Side-chain swaps in a minibinder against an ArsR family regulator

The target is a DNA-binding transcriptional regulator of the ArsR family, from Burkholderiales. Its site combines a largely nonpolar helical surface with a few charged side chains and adjoining loops.

Target sequence: MQTDEDAKMLALSVIAHRSRLAIFRMLVAVGSRGMPAGEISARLGMVRSSLSFHLKDMLQANLVSARREGTFIFYSAVLDTVHGVIDFLTEHCLACPTGVFPPGEKAAISRVRMSGSAEGAVTNEVSR

Starting minibinder, 69 residues: NREENEKEFNKEFEKLFKEAEKKGLSKEKLKFLELLHELIGIVYFNAKINDPSEAKYYLRKIFEKFVSQ

Structure prediction before any mutation:
Amino acid sequence: MQTDEDAKMLALSVIAHRSRLAIFRMLVAVGSRGMPAGEISARLGMVRSSLSFHLKDMLQANLVSARREGTFIFYSAVLDTVHGVIDFLTEHCLACPTGVFPPGEKAAISRVRMSGSAEGAVTNEVSR
Amino acid sequence: NREENEKEFNKEFEKLFKEAEKKGLSKEKLKFLELLHELIGIVYFNAKINDPSEAKYYLRKIFEKFVSQ
């Protein structure tokens, strides 16, 4: 519980930076293929050493992942981490990915369980 | 159309943001709202995803948490 909150706070603190948000946004647009650091640097006009520090921080926060293909390392956005931050900040929601629901009506069940009597009514109290 | 849906989402954020400013939210909270607007937009409006209902749901929930309590 506390460890999960710590991970979400780390991700939030890291993504709350203009340069790191720009990197993340571009990597989301590229998709799962990802992008090598040299291309990221070129497209953002960011000095390679600065990019390297940002990518290190984002890797540690699980906002990006890296994979080696030959002599290149490709960086990709980890959208699930940001989903988790959004869910954490709303306190209760297990958001379904866009257009995807569990088999049957499980998405509605998840939302009802978290909401109780009405969607969002339970979440209007944040002090516990 | 994703572009139209995202434009409508952004208009709703502008409306909520102005309301938050009017209620006197701190600069720090306003920056969090801007960040969350960007993150929700990135997640729910991209090349493969166009989900305005879910985006609006999260936007409203976050506004309620930080503005209306």

Initially, the binder's second helix lays nonpolar side chains against target residues including Leu12, Ile15, Ala16, Phe24, Val82 and Ile86, while its Glu38 forms a salt bridge with target Arg25. Its third helix meets target Ile86, Asp87, Thr90 and Glu91. All structures and outcomes here come from computational prediction of the interface, not from measurement.

Candidate 1. Glutamine in place of Glu38, leucine in place of Tyr44 and tyrosine in place of Asn50 make for a worse predicted binder than the starting design. The variant cannot be placed reliably on the target. Neutral glutamine cannot keep the salt bridge to target Arg25, a plausible cause given that binder Tyr44 only grazes target His83 and loop residue Asn50 has no stable contact. The combined swaps leave this unproven.

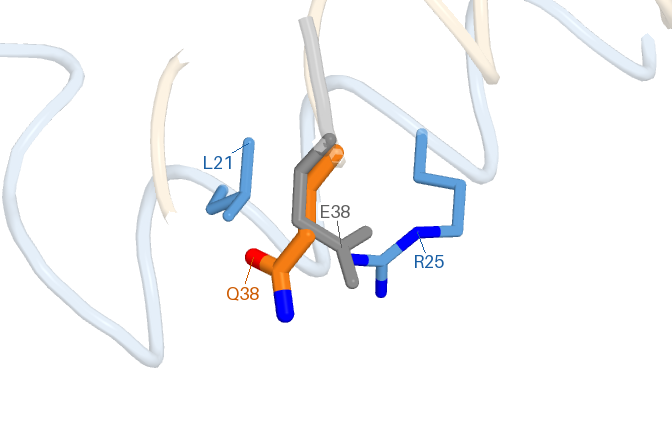
Glutamine in place of Glu38, laid onto the earlier pose near target Leu21 and Arg25, with the old side chain gray, the new one orange and target residues blue. Throughout, dashed lines are the polar contacts of just the one model drawn; the discussion ignores those that don't recur across predictions.

Candidate 2. Introducing lysine in place of Tyr58 is predicted to raise binding greatly. On the third helix, tyrosine rests against target Ile86 and Thr90 and hydrogen-bonds to Asp87. Lysine keeps the Ile86 contact and forms a salt bridge with Asp87, so charge pairing probably contributes. The binder also shifts, bringing its Lys31 and Leu35 against target Phe101 and its Phe32 against target Pro97. This becomes the running best.

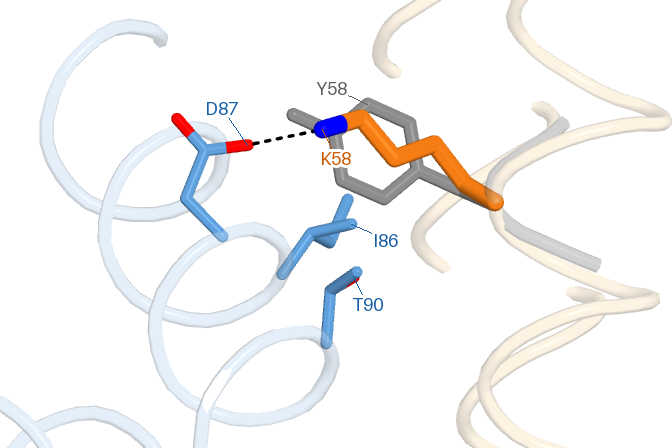
Lysine in place of Tyr58 near target Ile86, Asp87 and Thr90, with the old binder laid onto the new pose.

Candidate 3. Tryptophan in place of Ile62 is expected to give a worse binder. This third-helix position keeps its contact with target Thr90 and adds both packing and a backbone hydrogen bond at target Leu89. However, the binder moves: its Leu36 and Leu39 reach target Ile86, while its Phe32 leaves target Pro97. Accommodating the bulky ring may cost more than the added contacts return.

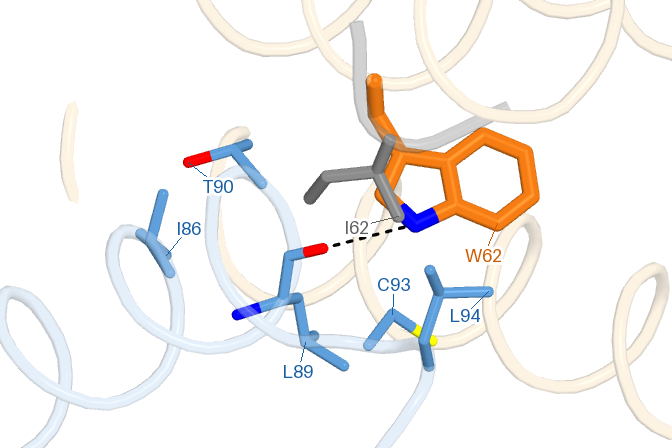
Tryptophan in place of Ile62, with target Ile86, Leu89 and Thr90.

Candidate 4. With lysine in place of Glu6, binding is expected to stay level with the running best. Neither side chain at this first-helix position holds a contact with the target, which probably explains why reversing the charge matters little. Elsewhere, binder Lys65 gains packing against target Glu91. The swap is not kept.

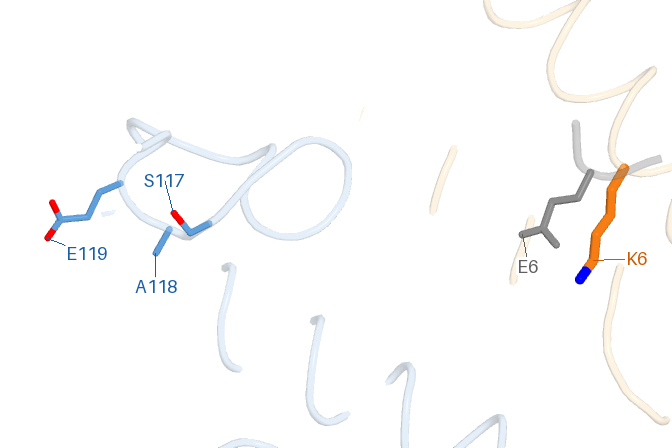
Lysine in place of Glu6, with target Ser117, Ala118 and Glu119.

Candidate 5. The variant with leucine in place of Glu6 is judged equivalent to the running best in predicted binding. Leucine also makes no lasting target contact, so the interface appears indifferent to whether this side chain is acidic, basic or nonpolar. Glutamate stays.

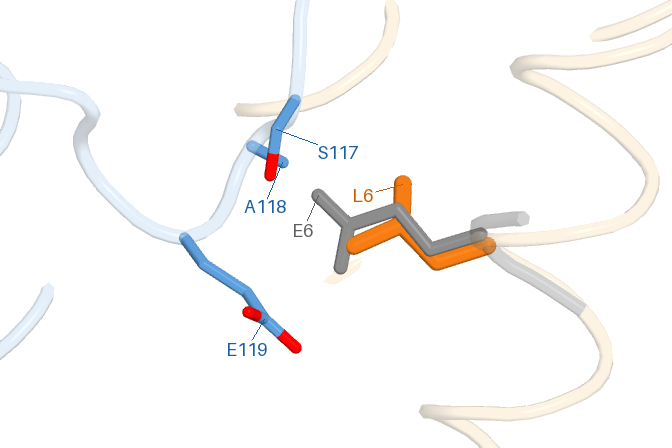
Leucine in place of Glu6, with target Ser117, Ala118 and Glu119.

Candidate 6. Arginine in place of Ile40 makes for a far worse predicted binder. Both side chains reach target Ile86 from the second helix, but arginine brings a charge to a nonpolar partner, a likely penalty. In the altered pose, binder Phe32 loses target Leu12 and Pro97, and binder Leu39 loses target Ile15. New packing at target Ile86 and Leu89 does not compensate.

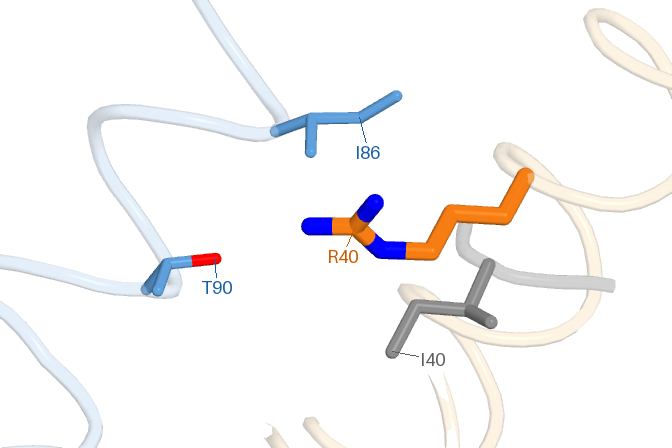
Arginine in place of Ile40, with target Ile86 and Thr90.

Candidate 7. Introducing lysine in place of Glu34 is predicted to leave binding intact. The second-helix glutamate only brushes target Ile109 and Ser110, and lysine finds no steady partner. The binder shifts and gives up the contacts with target Pro97 and Phe101 gained in candidate 2, suggesting that these are dispensable here. The running best is unchanged.

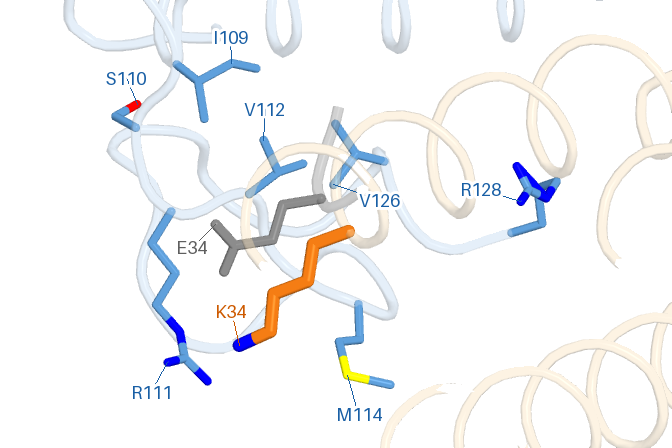
Lysine in place of Glu34, with target Ile109, Ser110 and Arg111.

Candidate 8. Tyrosine in place of Phe13, methionine in place of Glu38 and isoleucine in place of Phe66 are expected to give a worse binder. Methionine still touches target Leu21 but loses Ile109 and the Arg25 salt bridge. Binder position 66 loosens its hold on target Leu94, position 13 stays out of contact, and a change of pose removes packing at target Pro97 and Phe101. The missing charge is again a suspect, though it is not isolated.

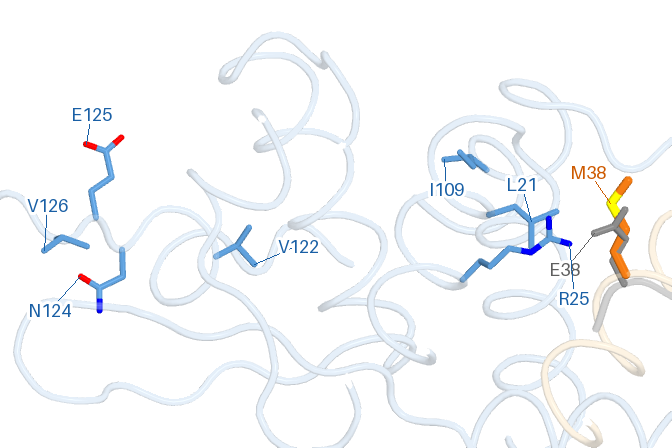
Methionine in place of Glu38, with target Leu21, Arg25 and Ile109.

Candidate 9. With isoleucine in place of Leu35, binding is expected to decrease relative to the running best. From the second helix, leucine touches target Ala16 and Phe101, whereas isoleucine, in a shifted pose, keeps only Ala16. The two are equal in size and similarly nonpolar, so shape is the likely issue: isoleucine branches closer to the backbone.

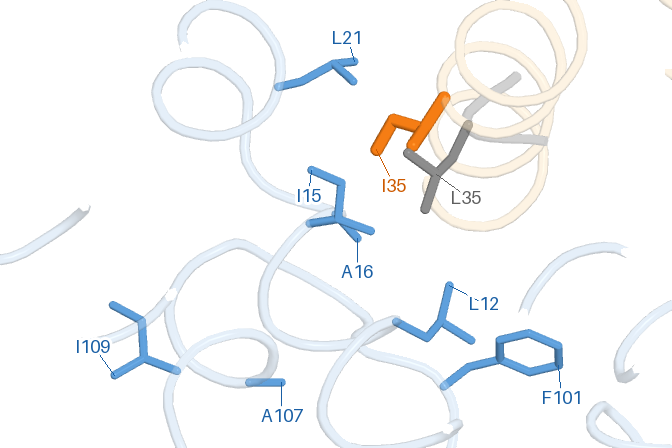
Isoleucine in place of Leu35, with target Ala16, Leu21 and Phe101.

Candidate 10. The variant with alanine in place of Val43 is judged better in predicted binding. Valine lies against target Val82 and His83; alanine keeps the His83 contact and hydrogen-bonds to it through the binder backbone. The smaller side chain may let this end of the second helix settle closer. Although the accompanying shift separates binder Lys31, Phe32 and Leu36 from their packing with target Phe101, Pro97 and Leu89, respectively, this becomes the running best.

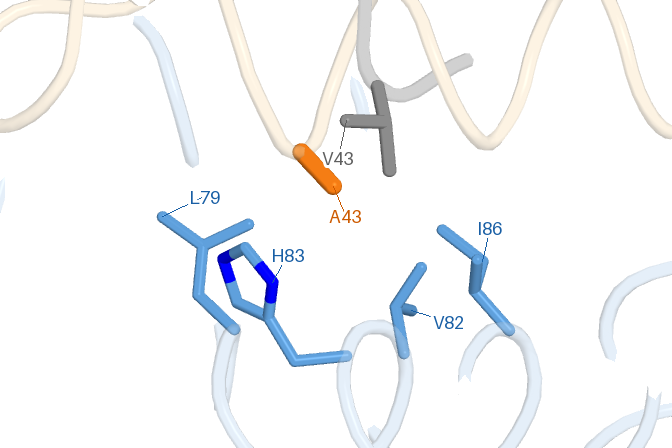
Alanine in place of Val43, with target Leu79, Val82, His83 and Ile86.

Candidate 11. Methionine in place of Leu36, valine in place of Ala43 and glycine in place of Pro52 make for essentially unchanged predicted binding. Methionine settles against target Leu89, which leucine only skims, and binder Lys65 reaches it too as the pose adjusts. Valine contacts target Val82, His83 and Ile86 but lacks the backbone hydrogen bond, while binder position 52 remains out of contact. Gains and losses may cancel, and none of the swaps is kept.

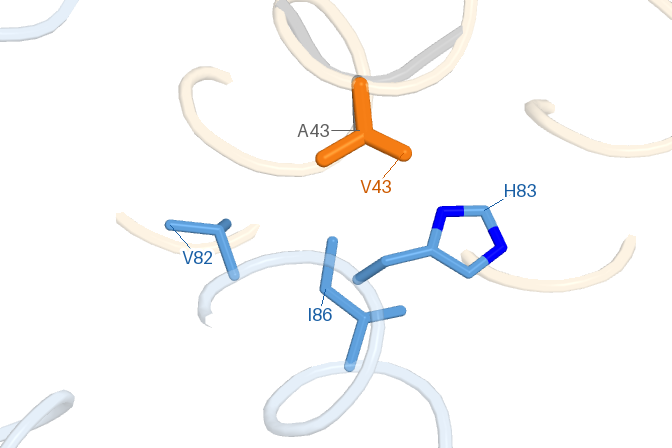
Valine in place of Ala43 near target Val82, His83 and Ile86, with the old binder laid onto the new pose.

Candidate 12. Introducing isoleucine in place of Phe32 is predicted to leave binding about the same. This second-helix position exchanges target Leu12 and Leu89 for the loop residues Pro97, Val100 and Phe101. In the new pose, binder Lys29, Lys31 and Leu36 also meet target Cys96, Phe101 and Leu89, respectively. One nonpolar patch seems to substitute for another, and phenylalanine stays.

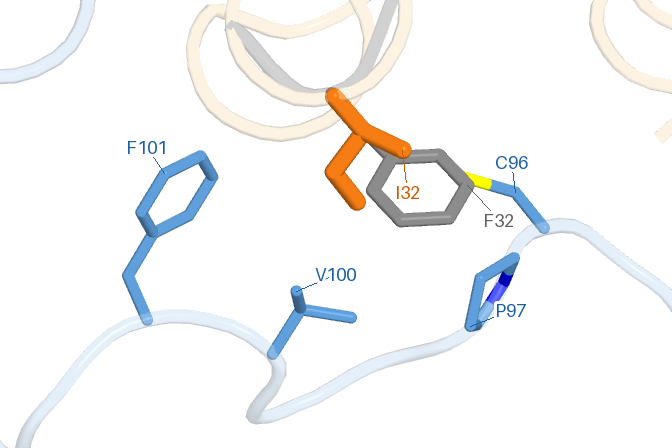
Isoleucine in place of Phe32 near target Pro97, Val100 and Phe101, with the old binder laid onto the new pose.

Candidate 13. Tryptophan in place of Glu38 is expected to give a far worse binder. Glutamate lies against target Leu21 and pairs with Arg25, whereas the variant has no dependable pose. This single swap shows that the position matters, although it cannot separate loss of charge from added bulk.

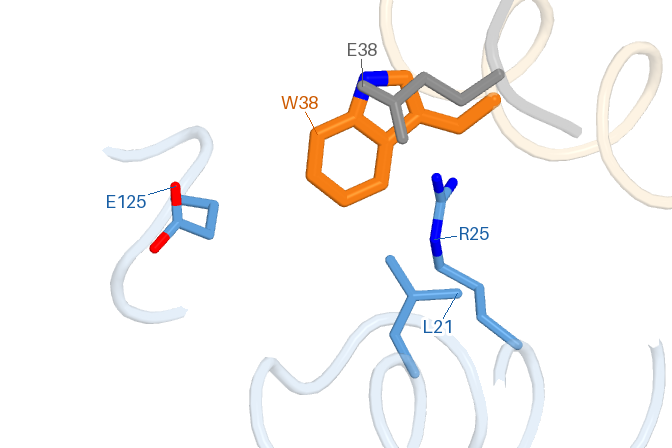
Tryptophan in place of Glu38, with target Leu21, Arg25 and Glu125.

Candidate 14. With tryptophan in place of Lys61, binding is expected to fall sharply relative to the running best. Both residues touch target Thr90, but the binder moves so that its Ile62 loses target Leu89 and its Lys65 loses target Thr90. The rigid ring may unseat the third helix where a flexible lysine fits.

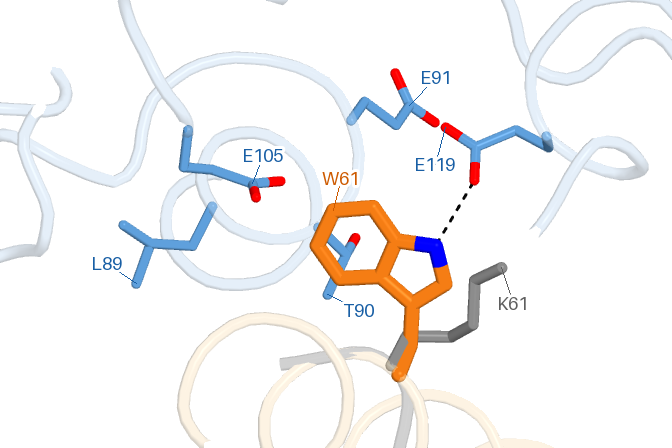
Tryptophan in place of Lys61 near target Leu89, Thr90 and Glu91, with the old binder laid onto the new pose.

Candidate 15. The variant with asparagine in place of Phe32, tyrosine in place of Leu35 and isoleucine in place of Glu38 is judged far worse in predicted binding. The original residues engage target Leu12, Leu89, Ala16, Leu21 and Arg25, and no reliable arrangement emerges for their replacements. The swaps add polar groups to a nonpolar face and remove a salt bridge, so no single one can be blamed.

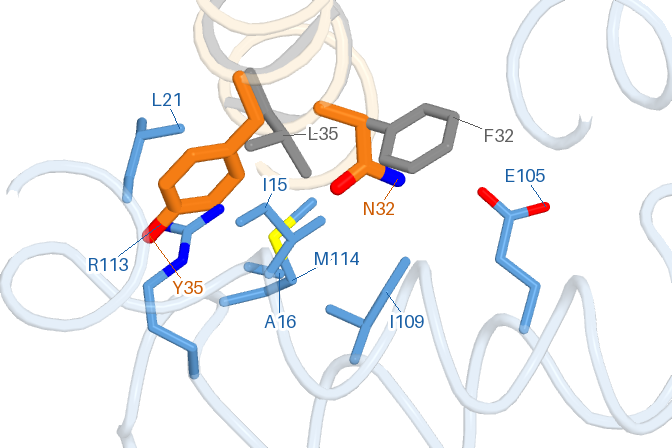
Tyrosine in place of Leu35 and asparagine in place of Phe32, laid onto the earlier pose near target Ile15, Ala16 and Leu21.

Candidate 16. Tyrosine in place of Leu39 makes for a far worse predicted binder. Leucine, on the second helix, contacts target Ile15 and Val82. Tyrosine keeps both, adds target Leu21 and Phe24, and hydrogen-bonds to the backbone of Ile15 and Leu21, while binder Lys65 slips off target Thr90. These contacts do not explain so large a decline; the displaced pose may reflect crowding.

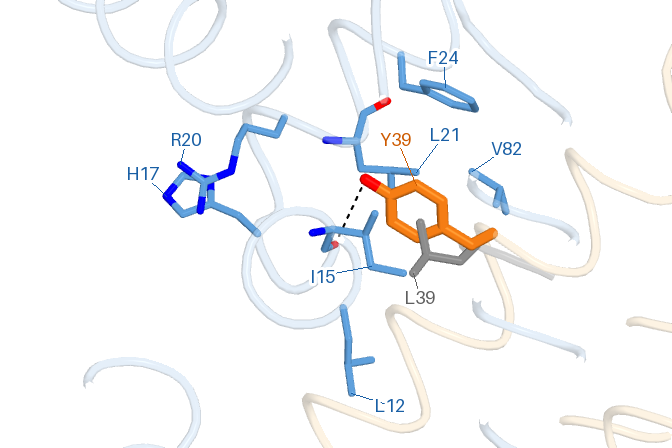
Tyrosine in place of Leu39, with target Ile15, Leu21, Phe24 and Val82.

Candidate 17. Introducing proline in place of Glu28 is predicted to leave binding intact. Neither residue has a persistent target contact. Proline often disrupts helices, but is probably tolerated here because it sits near the start of the second helix. The swap is not carried forward.

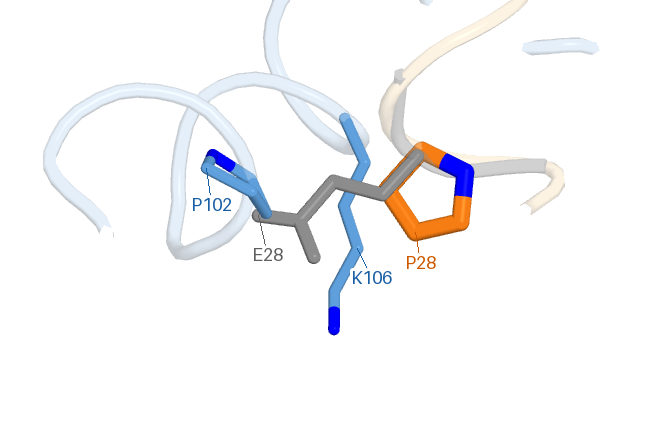
Proline in place of Glu28, with target Pro102 and Lys106 and the old binder laid onto the new pose.

Candidate 18. Phenylalanine in place of Leu35, methionine in place of Leu36 and leucine in place of Phe66 are expected to give a better binder. Where Leu35 meets only target Ala16, the ring also reaches target Leu12, Ile15, Leu21 and Phe101. Methionine firms up a marginal contact with target Leu89, and position 66, previously unengaged, meets target Cys96. As the binder shifts, its Glu28 and Lys31 gain target Thr98 and Phe101, its Phe32 trades target Leu12 and Leu89 for Cys96, and its Ala43 loses packing with target His83. Broader nonpolar coverage is a plausible reason, but the credit belongs to the swaps together, and all are kept.

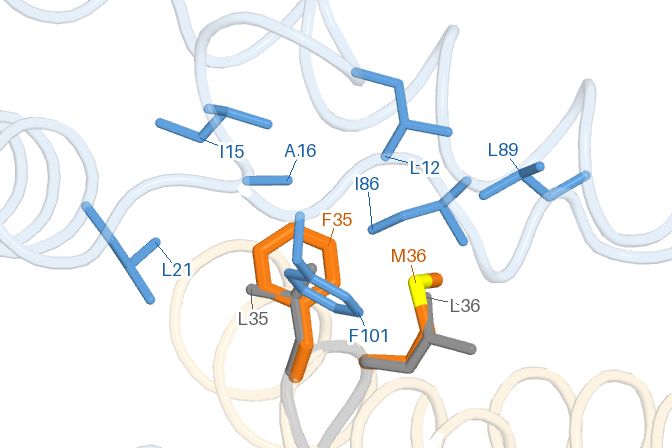
Phenylalanine in place of Leu35 and methionine in place of Leu36 near target Leu12, Ala16, Leu89 and Phe101, with the old binder laid onto the new pose.

Candidate 18 is the best design overall, with a confidently modelled interface and far better predicted binding than the start. It differs from the start by Phe35, Met36, Ala43, Lys58 and Leu66.

Final sequence: NREENEKEFNKEFEKLFKEAEKKGLSKEKLKFLEFMHELIGIAYFNAKINDPSEAKYKLRKIFEKLVSQ

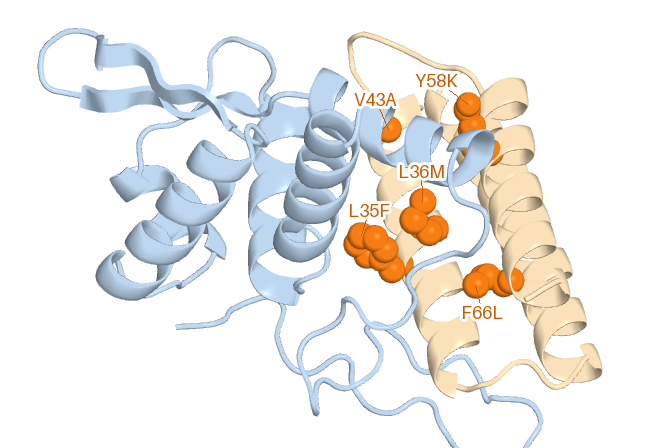
The final complex, with the target pale blue, the binder pale orange and side chains that differ from the start as orange spheres.

The predictions favor a nonpolar face on the binder's second helix, flanked by matched charges. Binder Glu38 pairs with target Arg25, and every candidate replacing it fares worse. Binder Lys58 provides the opposite charge, pairing with target Asp87 and Glu91 in the final model.

On that face, the favored arrangement sets binder Leu39 and Ile40 against target Ile86, and binder Ile42, never varied, against target Phe24 and Val28. A small residue suits position 43, whose backbone hydrogen-bonds to target His83. Aromatic Phe35, flexible Met36 and aliphatic Leu66 are favored as a set, and position 32 accepts either phenylalanine or isoleucine. The swaps tried at binder positions 6, 28 and 34 make little difference.

The predictions disfavor arginine at binder position 40, isoleucine at 35, tyrosine at 39 and tryptophan at 38, 61 or 62. At positions 39 and 62 they prefer the original aliphatic side chains even though a large ring touches more of the target.